A helix-borne glutamine sat at the centre of the site examined here on RaiA, a ribosome-associated translation inhibitor from Rikenellaceae. Basic and hydrophobic side chains surrounded it, and a strand ran alongside. The binder was a nanobody, numbered sequentially along its chain rather than by an antibody scheme.

Target sequence: MNVQIQSVKFDAGQQLLDFIQKKMDRLDRFVDERAGDVEVVLRLDPDSEKGNKVVVVSLHVPGSDIRVEERAFTFEEAIDNSMDVIKRQLEKAKAKFEK

Starting nanobody: QVQLQESGGGLVQPGGSLRLSCAASGSISSDYLMGWYRQAPGKQREPVAISTSVGIAFYAEPVKGRFTISRDNAQNKVYLQMNSLKPEDTAVYYCWLDEIATYGNSWGQGTQVTVSS

Structure prediction before any mutation:
């Protein structure tokens, strides 16, 4: 899976970039390897009540444009939360069609 | 409580197209499924197309390639573009929403789609 990681007006450390790449490589299994590219945008927001680390994960699969935005105190947590949302929604939606 | 309002049903000829629209209002969690079920006379209600709140779409096998579900993120609307309609697509189409975290299933009142010469 090709992962495009963008950090808005800051430089993300290599350890964070490697973490994101590894997590997104596992995402491909949840979308049945239909995804082409994944875009991950990392942003720091000034509003810190729920954390100021914002992650937007976007991917294009045949028939769908997936976009999830999560906020947390670390980028790693926001990435993990994004993965959980996608996995949960995929599982629940697939179950509606399995009879 | 979530309220769903459908529109866009009607009578069309085989090979024709219709676009169904559904607006959701009320308090909705961020983790939900939204989409369309249909029920033909004498048959069980069946899923047609489902979109997750993050945009992942699923389709029943008989409609793949002909129907497209889409969403308006700003207005909590979902659309079903139905192309290449066949007489077997004749049914009442129901908008449906499932709030995954809160045990909430909501149904619209239904809109009739009739495909006939």
């Amino acid at each position: 899976m090709n992962v495009q990681i963008q950090s808005v007006k800051f430089d993300a450390g290599q350890q964070l970039l490697d973490f994101i790449q590894k997590k997104m490589d596992r995402l491909d299994r949840f979308v049945d390897e239909r995804a082409g590219d994944v875009e991950v945008v990392l942003r720091l927001d000034p509003d810190s009540e729920k954390g100021n680390k914002v992650v937007v994960v976007s991917l294009h699969v045949p028939g769908s444009d997936i976009r999830v935005e999560e906020r947390a105190f670390t980028f790693e947590e926001a990435i993990d939360n994004s993965m959980d949302v996608i996995k949960r929604q995929l599982e629940k939606a697939k179950a509606k069609f399995e009879k | 409580q979530v309220q769903l309002q459908e529109s866009g049903g009607g009578l069309v000829q085989p090979g024709g197209s219709l676009r169904l629209s559904c607006a959701a209002s009320g308090s909705i969690s961020s983790d939900y499924l939204m989409g369309w079920y249909r029920q033909a006379p004498g048959k069980q209600r069946e899923p047609v197309a489902i979109s997750t709140s993050v945009g992942i779409a699923f389709y029943a096998e008989p409609v793949k390639g002909r129907f497209t579900i889409s969403r308006d993120n700003a207005q909590n609307k979902v659309y079903l573009q139905m192309n290449s309609l066949k007489p077997e697509d004749t049914a009442v189409y129901y908008c449906w929403l499932d709030e995954i975290a809160t045990y909430g299933n909501s149904w619209g009142q239904g809109t009739q789609v009739t495909v006939s010469s």

In the starting complex, that glutamine, Gln89, formed hydrogen bonds with binder residues 31, 52, 53 and 54. The nanobody's CDR2 loop lay between the target's helix and strand, while CDR1 and CDR3 faced the helix's basic residues. Every structure and binding outcome described here was computed, not measured. Each trial modified the baseline, meaning the best design up to that point.

The first trial made the swap Gly55Ser in CDR2, where the glycine only grazed the target's Ser64 and Asp65. With the serine present, predicted binding was diminished, and no reliable pose emerged. Glycine tolerates tight spaces and unusual backbone angles, and the loop may have depended on either property.

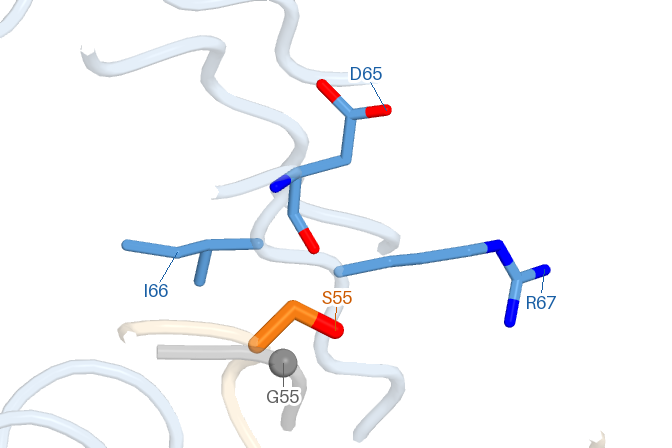
Gly55Ser laid onto the baseline pose near the target's Asp65, Ile66 and Arg67, with the old side chain gray, the new one orange and target residues blue. In every panel, a dashed line is a polar contact in that particular model; only those that persist from model to model count as bonds in the text.

The second trial combined Val54Asp and Ile56His in CDR2. Val54 had packed against the target's Val68 and Gln89, and its backbone had hydrogen-bonded to Gln89 and the backbone of Arg67. Ile56 had rested on the target's Ile66 and Leu90. Together the swaps decreased the binder's predicted affinity, leaving its placement uncertain. Polar groups probably suited this largely hydrophobic patch poorly, although neither swap could be blamed individually.

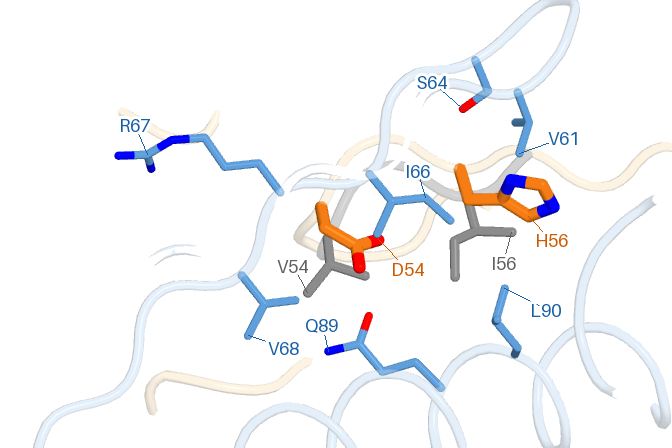
Val54Asp and Ile56His among target residues including Ile66, Arg67, Val68, Gln89 and Leu90.

The third trial introduced Asp31Ser and Leu33Lys in CDR1. Asp31 had formed a salt bridge with the target's Arg88 and a hydrogen bond with Gln89, while Leu33 had lain against its Lys92, Ala93 and Lys96. Against the baseline, the pair was predicted to make a poorer binder, with no dependable pose. Removing an acid and adding a lysine could each have been costly opposite so basic a helix.

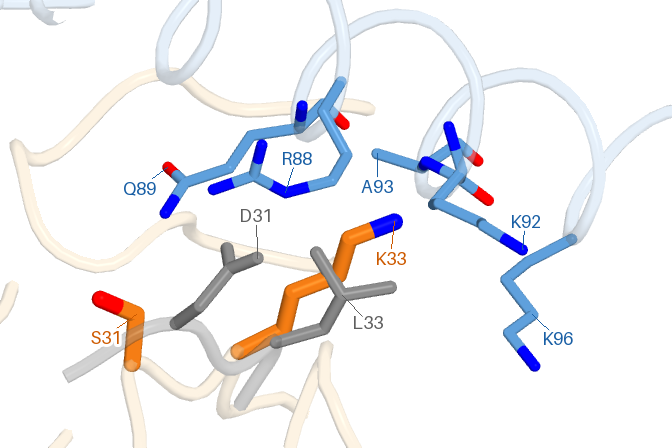
Asp31Ser and Leu33Lys laid onto the baseline pose beside the target's Arg88, Gln89, Lys92, Ala93 and Lys96.

The fourth trial tested Tyr59His at the end of CDR2, where the tyrosine brushed the target's Phe97. The computed effect was to strengthen binding, and His59 entered the baseline. The histidine touched Phe97 just as lightly, so the contacts did not explain the gain.

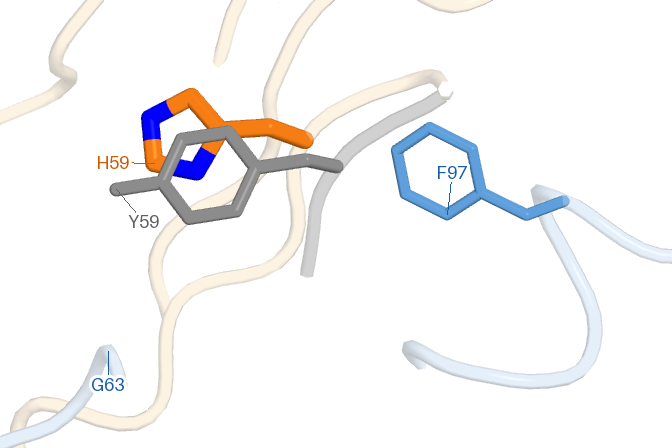
Tyr59His near the target's Gly63 and Phe97.

In the fifth trial, Asp98Lys replaced a CDR3 residue that had formed a salt bridge with the target's Lys96. The modelling suggested that this greatly loosened binding, and it yielded no trustworthy arrangement of the two proteins. The likely cause was that an attractive pair of charges had become a repulsive one.

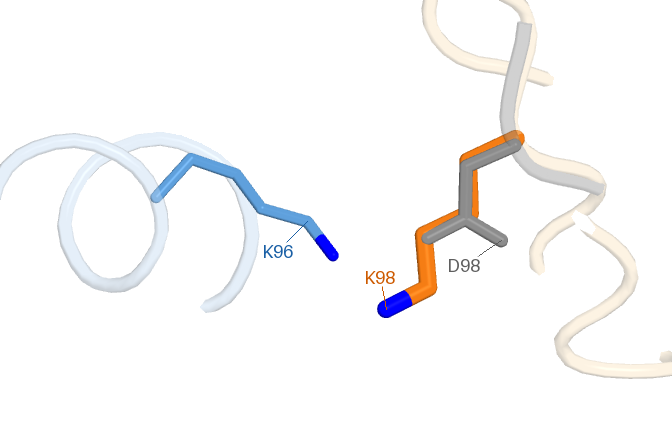
Asp98Lys laid onto the baseline pose opposite the target's Lys96.

The sixth trial paired Ile50Val with Val54Leu in CDR2. Ile50 had packed against the target's Lys96 and Phe97, and Val54 had sat between Val68 and Gln89, bonded to the target's strand. For the binder carrying both swaps, predicted association was strongly disfavored relative to the baseline, and the pose was unresolved. Both positions remained hydrophobic, which pointed to shape: valine may have left a gap, or leucine may have crowded its neighbours.

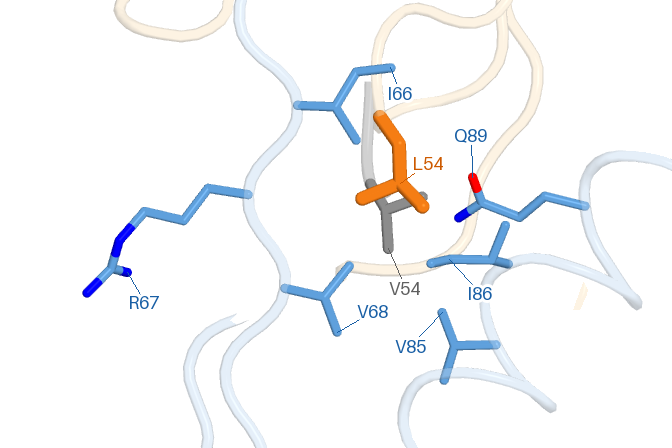
Val54Leu among target residues including Ile66, Arg67, Val68, Val85 and Gln89.

The seventh trial brought together Gly55Arg and Ala57Val in CDR2. The glycine had skimmed the target's Ser64 and Asp65, and the backbone of Ala57 had hydrogen-bonded to Ser64. In the presence of these swaps, computed binding was sharply diminished, and the nanobody could not be placed with confidence. Arginine might have paired with Asp65, but added bulk at either position plausibly disturbed the loop's close approach to the strand.

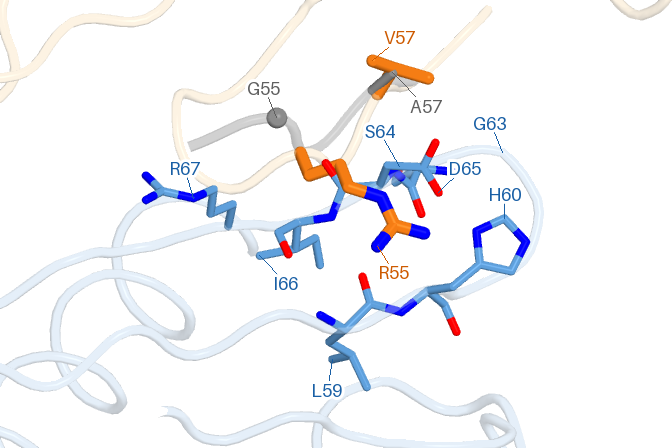
Gly55Arg and Ala57Val laid onto the baseline pose along target residues including Ser64, Asp65, Ile66 and Arg67.

The eighth trial made the swap Tyr32Lys in CDR1, where the tyrosine had only marginal contact with the target's Gln89. The change decreased predicted affinity. The lysine made no persistent contact with the target, and so small a difference hardly explained the loss. The ring may have supported the binder's own loops, or the added positive charge may have been unwelcome near the helix.

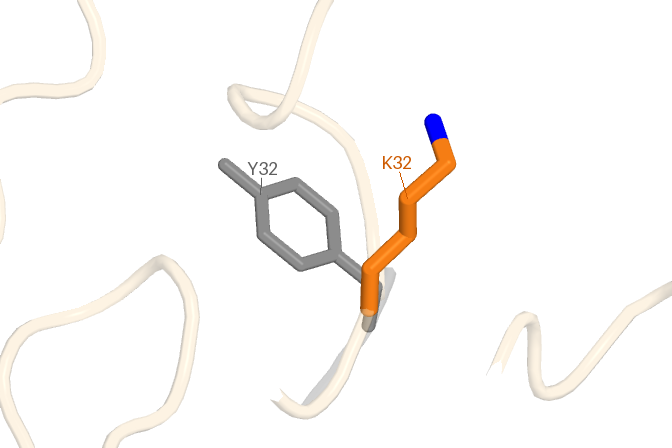
Tyr32Lys, with no target residue close enough to be drawn.

The ninth trial tested Asp31Glu, lengthening the CDR1 acid that engaged the target's Arg88 and Gln89. Compared with the baseline, this was predicted to give a better binder, and it was carried forward with His59. The glutamate retained both the salt bridge and the hydrogen bond, and it also packed against the target's Val85. Its extra methylene group apparently added hydrophobic contact without sacrificing the charge pairing.

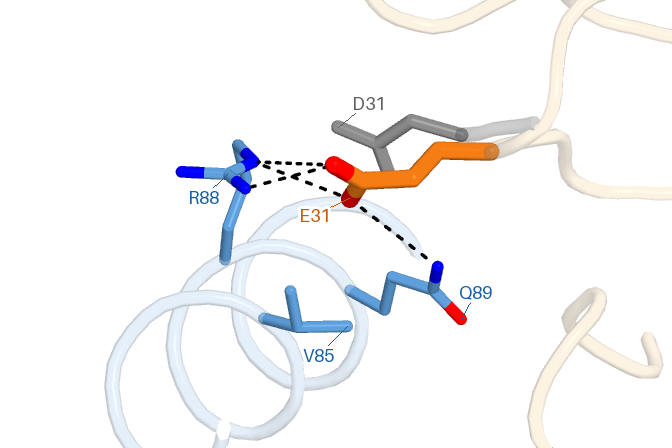
Asp31Glu beside the target's Val85, Arg88 and Gln89.

In the tenth trial, Leu33Val shortened a CDR1 side chain that, in the new baseline, rested on the target's Lys92 and Ala93. Its modelled effect was to weaken binding. The valine reached only Lys92. Elsewhere, the binder's Ile50 gained contact with Ala93 and its Asp98 formed a salt bridge with Lys92, but these additions evidently did not compensate. Leucine's longer hydrophobic reach probably covered the helix better.

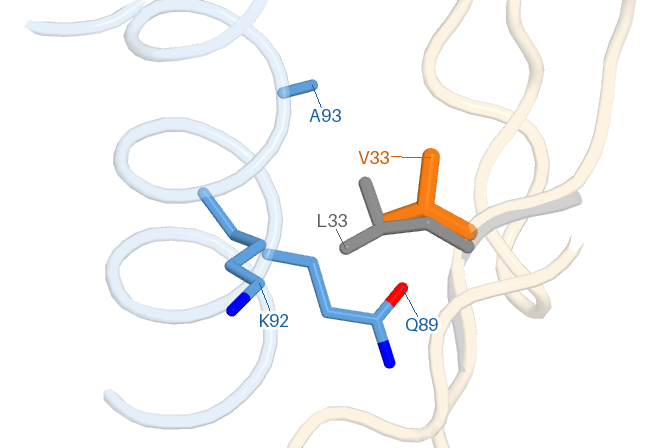
Leu33Val facing the target's Gln89, Lys92 and Ala93.

The eleventh trial introduced Gly55Leu in CDR2, where the glycine now lightly touched the target's Ser64, Asp65 and Ile66. The calculation suggested much looser binding than in the baseline and gave no convincing pose. Small polar, charged and hydrophobic replacements had now all fared worse here, although arginine had been tested only with a second swap. The simplest inference was that the loop needed glycine's flexibility or its lack of a side chain.

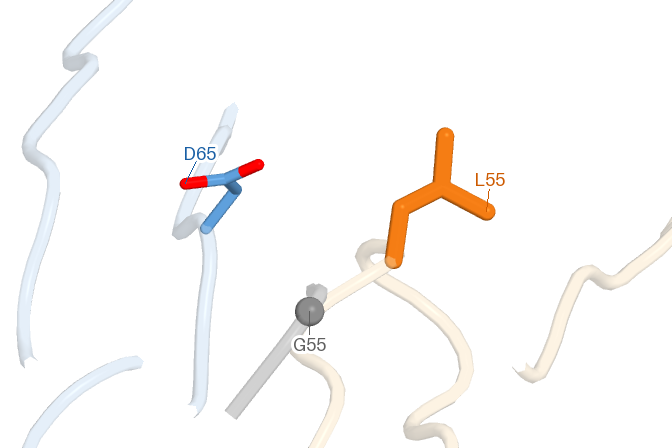
Gly55Leu near the target's Asp65.

The twelfth trial examined Val54His, replacing the CDR2 valine that packed on the target's Val68 and Gln89 and made backbone hydrogen bonds to Arg67 and Gln89. For this variant, computed association was heavily disfavored relative to the baseline. The histidine still touched Val68 and Gln89, hydrogen-bonded to the latter and reached Val85, but the backbone pairing with Arg67 was gone. The target's Gln89 also lost its hydrogen bond to the binder's Glu31, its bond to the backbone of Ser53 and its packing against Ile56. The ring seemed to have displaced a whole network. Together with the aspartate and leucine variants, this suggested that the site favored a compact, nonpolar side chain.

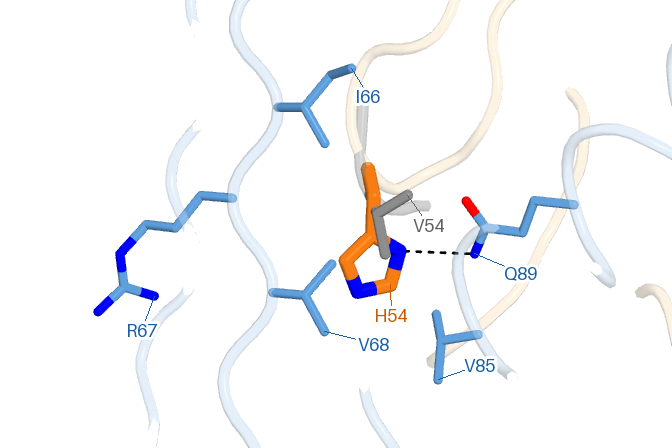
Val54His among the target's Ile66, Arg67, Val68, Val85 and Gln89.

The thirteenth trial combined Ile56Phe and Phe58Ile in CDR2. Ile56 had contacted the target's Ile66, Gln89 and Leu90, and Phe58 its Leu90, Ala93, Lys94 and Phe97. With the two residues exchanged, predicted binding was enhanced, and both swaps joined the baseline. Phe56 kept Ile66 and Leu90, gave up Gln89, and extended to the target's Val31 and Ile86. Ile58 retained its predecessor's partners except Leu90, and the binder's Val54 gained contact with Ile66. The relocated ring probably filled the hydrophobic groove between helix and strand more fully, with the smaller residue at 58 making room, but neither swap was tested alone.

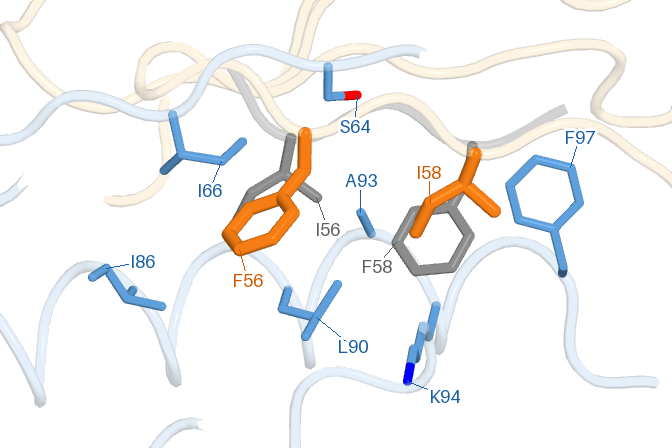
Ile56Phe and Phe58Ile against target residues including Ile66, Ile86, Leu90, Ala93, Lys94 and Phe97.

The fourteenth trial paired His59Tyr in CDR2 with Asp98Lys in CDR3. His59 had only grazed the target's Phe97, whereas Asp98 had held the salt bridge to Lys96. The double change greatly decreased predicted affinity, and no credible pose was found. Asp98Lys alone had caused a large loss earlier, making charge repulsion the likely main cause, though undoing the favorable histidine swap may have contributed.

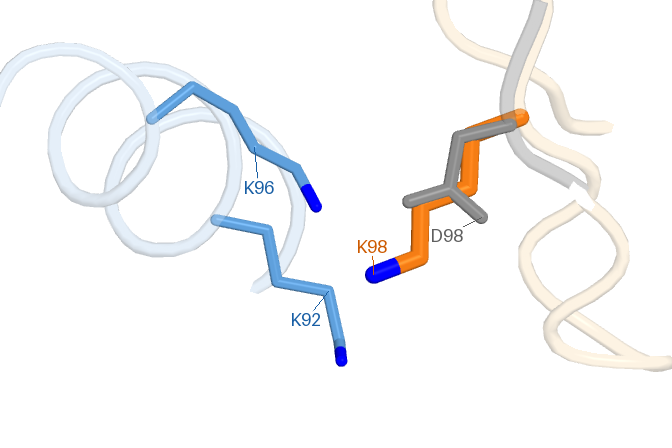
Asp98Lys laid onto the baseline pose near the target's Lys92 and Lys96.

The fifteenth trial tested Tyr103Asp at a CDR3 position that had no lasting contact with the target. The swap was predicted to leave the binder about as good as the baseline, and it was not retained. The aspartate did form a salt bridge with the target's Lys92. Such a pairing at an exposed edge may gain little, because water already solvates both charges well.

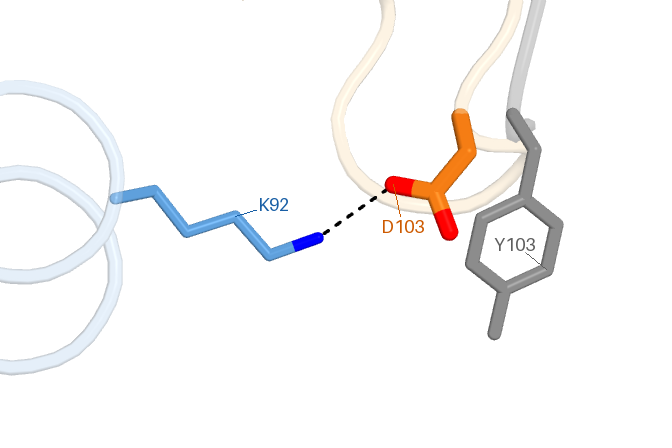
Tyr103Asp near the target's Lys92.

In the sixteenth trial, Ile50Phe enlarged the CDR2 side chain that packed against the target's Lys96 and Phe97. The predicted effect was to weaken binding substantially. The phenylalanine touched the same two residues, so the contacts offered no explanation. A poor steric fit was plausible, and would agree with the earlier loss when valine stood here, although that variant carried another swap.

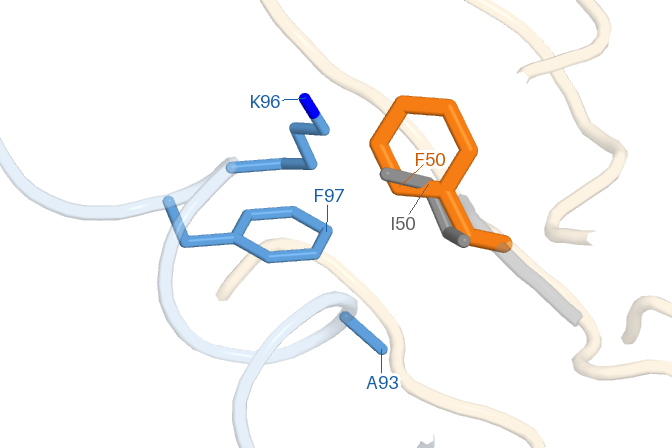
Ile50Phe beside the target's Ala93, Lys96 and Phe97.

The best design overall was therefore that of the thirteenth trial, carrying Asp31Glu, Ile56Phe, Phe58Ile and Tyr59His. It was predicted to bind far better than the starting nanobody, and its interface was modelled with confidence.

Final nanobody: QVQLQESGGGLVQPGGSLRLSCAASGSISSEYLMGWYRQAPGKQREPVAISTSVGFAIHAEPVKGRFTISRDNAQNKVYLQMNSLKPEDTAVYYCWLDEIATYGNSWGQGTQVTVSS

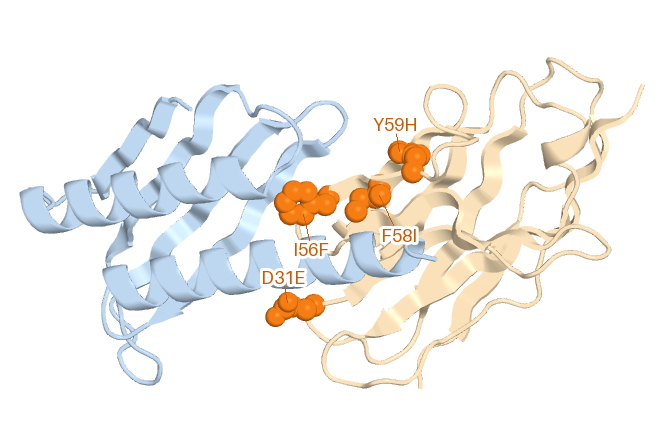
The whole final complex, with the target pale blue, the binder pale orange and the side chains that differ from the start as orange spheres.

Taken together, the predictions favored a binder that met the basic helix with well-placed acids: glutamate at 31 for the target's Arg88 and Val85, and aspartate at 98 for Lys96. They favored preserving the hydrogen bonds from binder residues 31 and 52 to 54 around the target's Gln89, along with the backbone bonds from 54 and 57 to its strand. Compact valine at 54 and glycine at 55 appeared to permit that close approach. The preferred hydrophobic residues were leucine at 33 and isoleucine at 50 against the helix, with phenylalanine at 56 in the groove and isoleucine at 58 beside the target's Phe97, the last two supported only as a pair. Histidine at 59 and tyrosine at 32 were also preferred, for reasons the contacts left unclear. The predictions argued against lysines facing the basic helix, extra bulk at 50, 54 or 55, and a shorter side chain at 33. They gave no reward for an added peripheral salt bridge from position 103.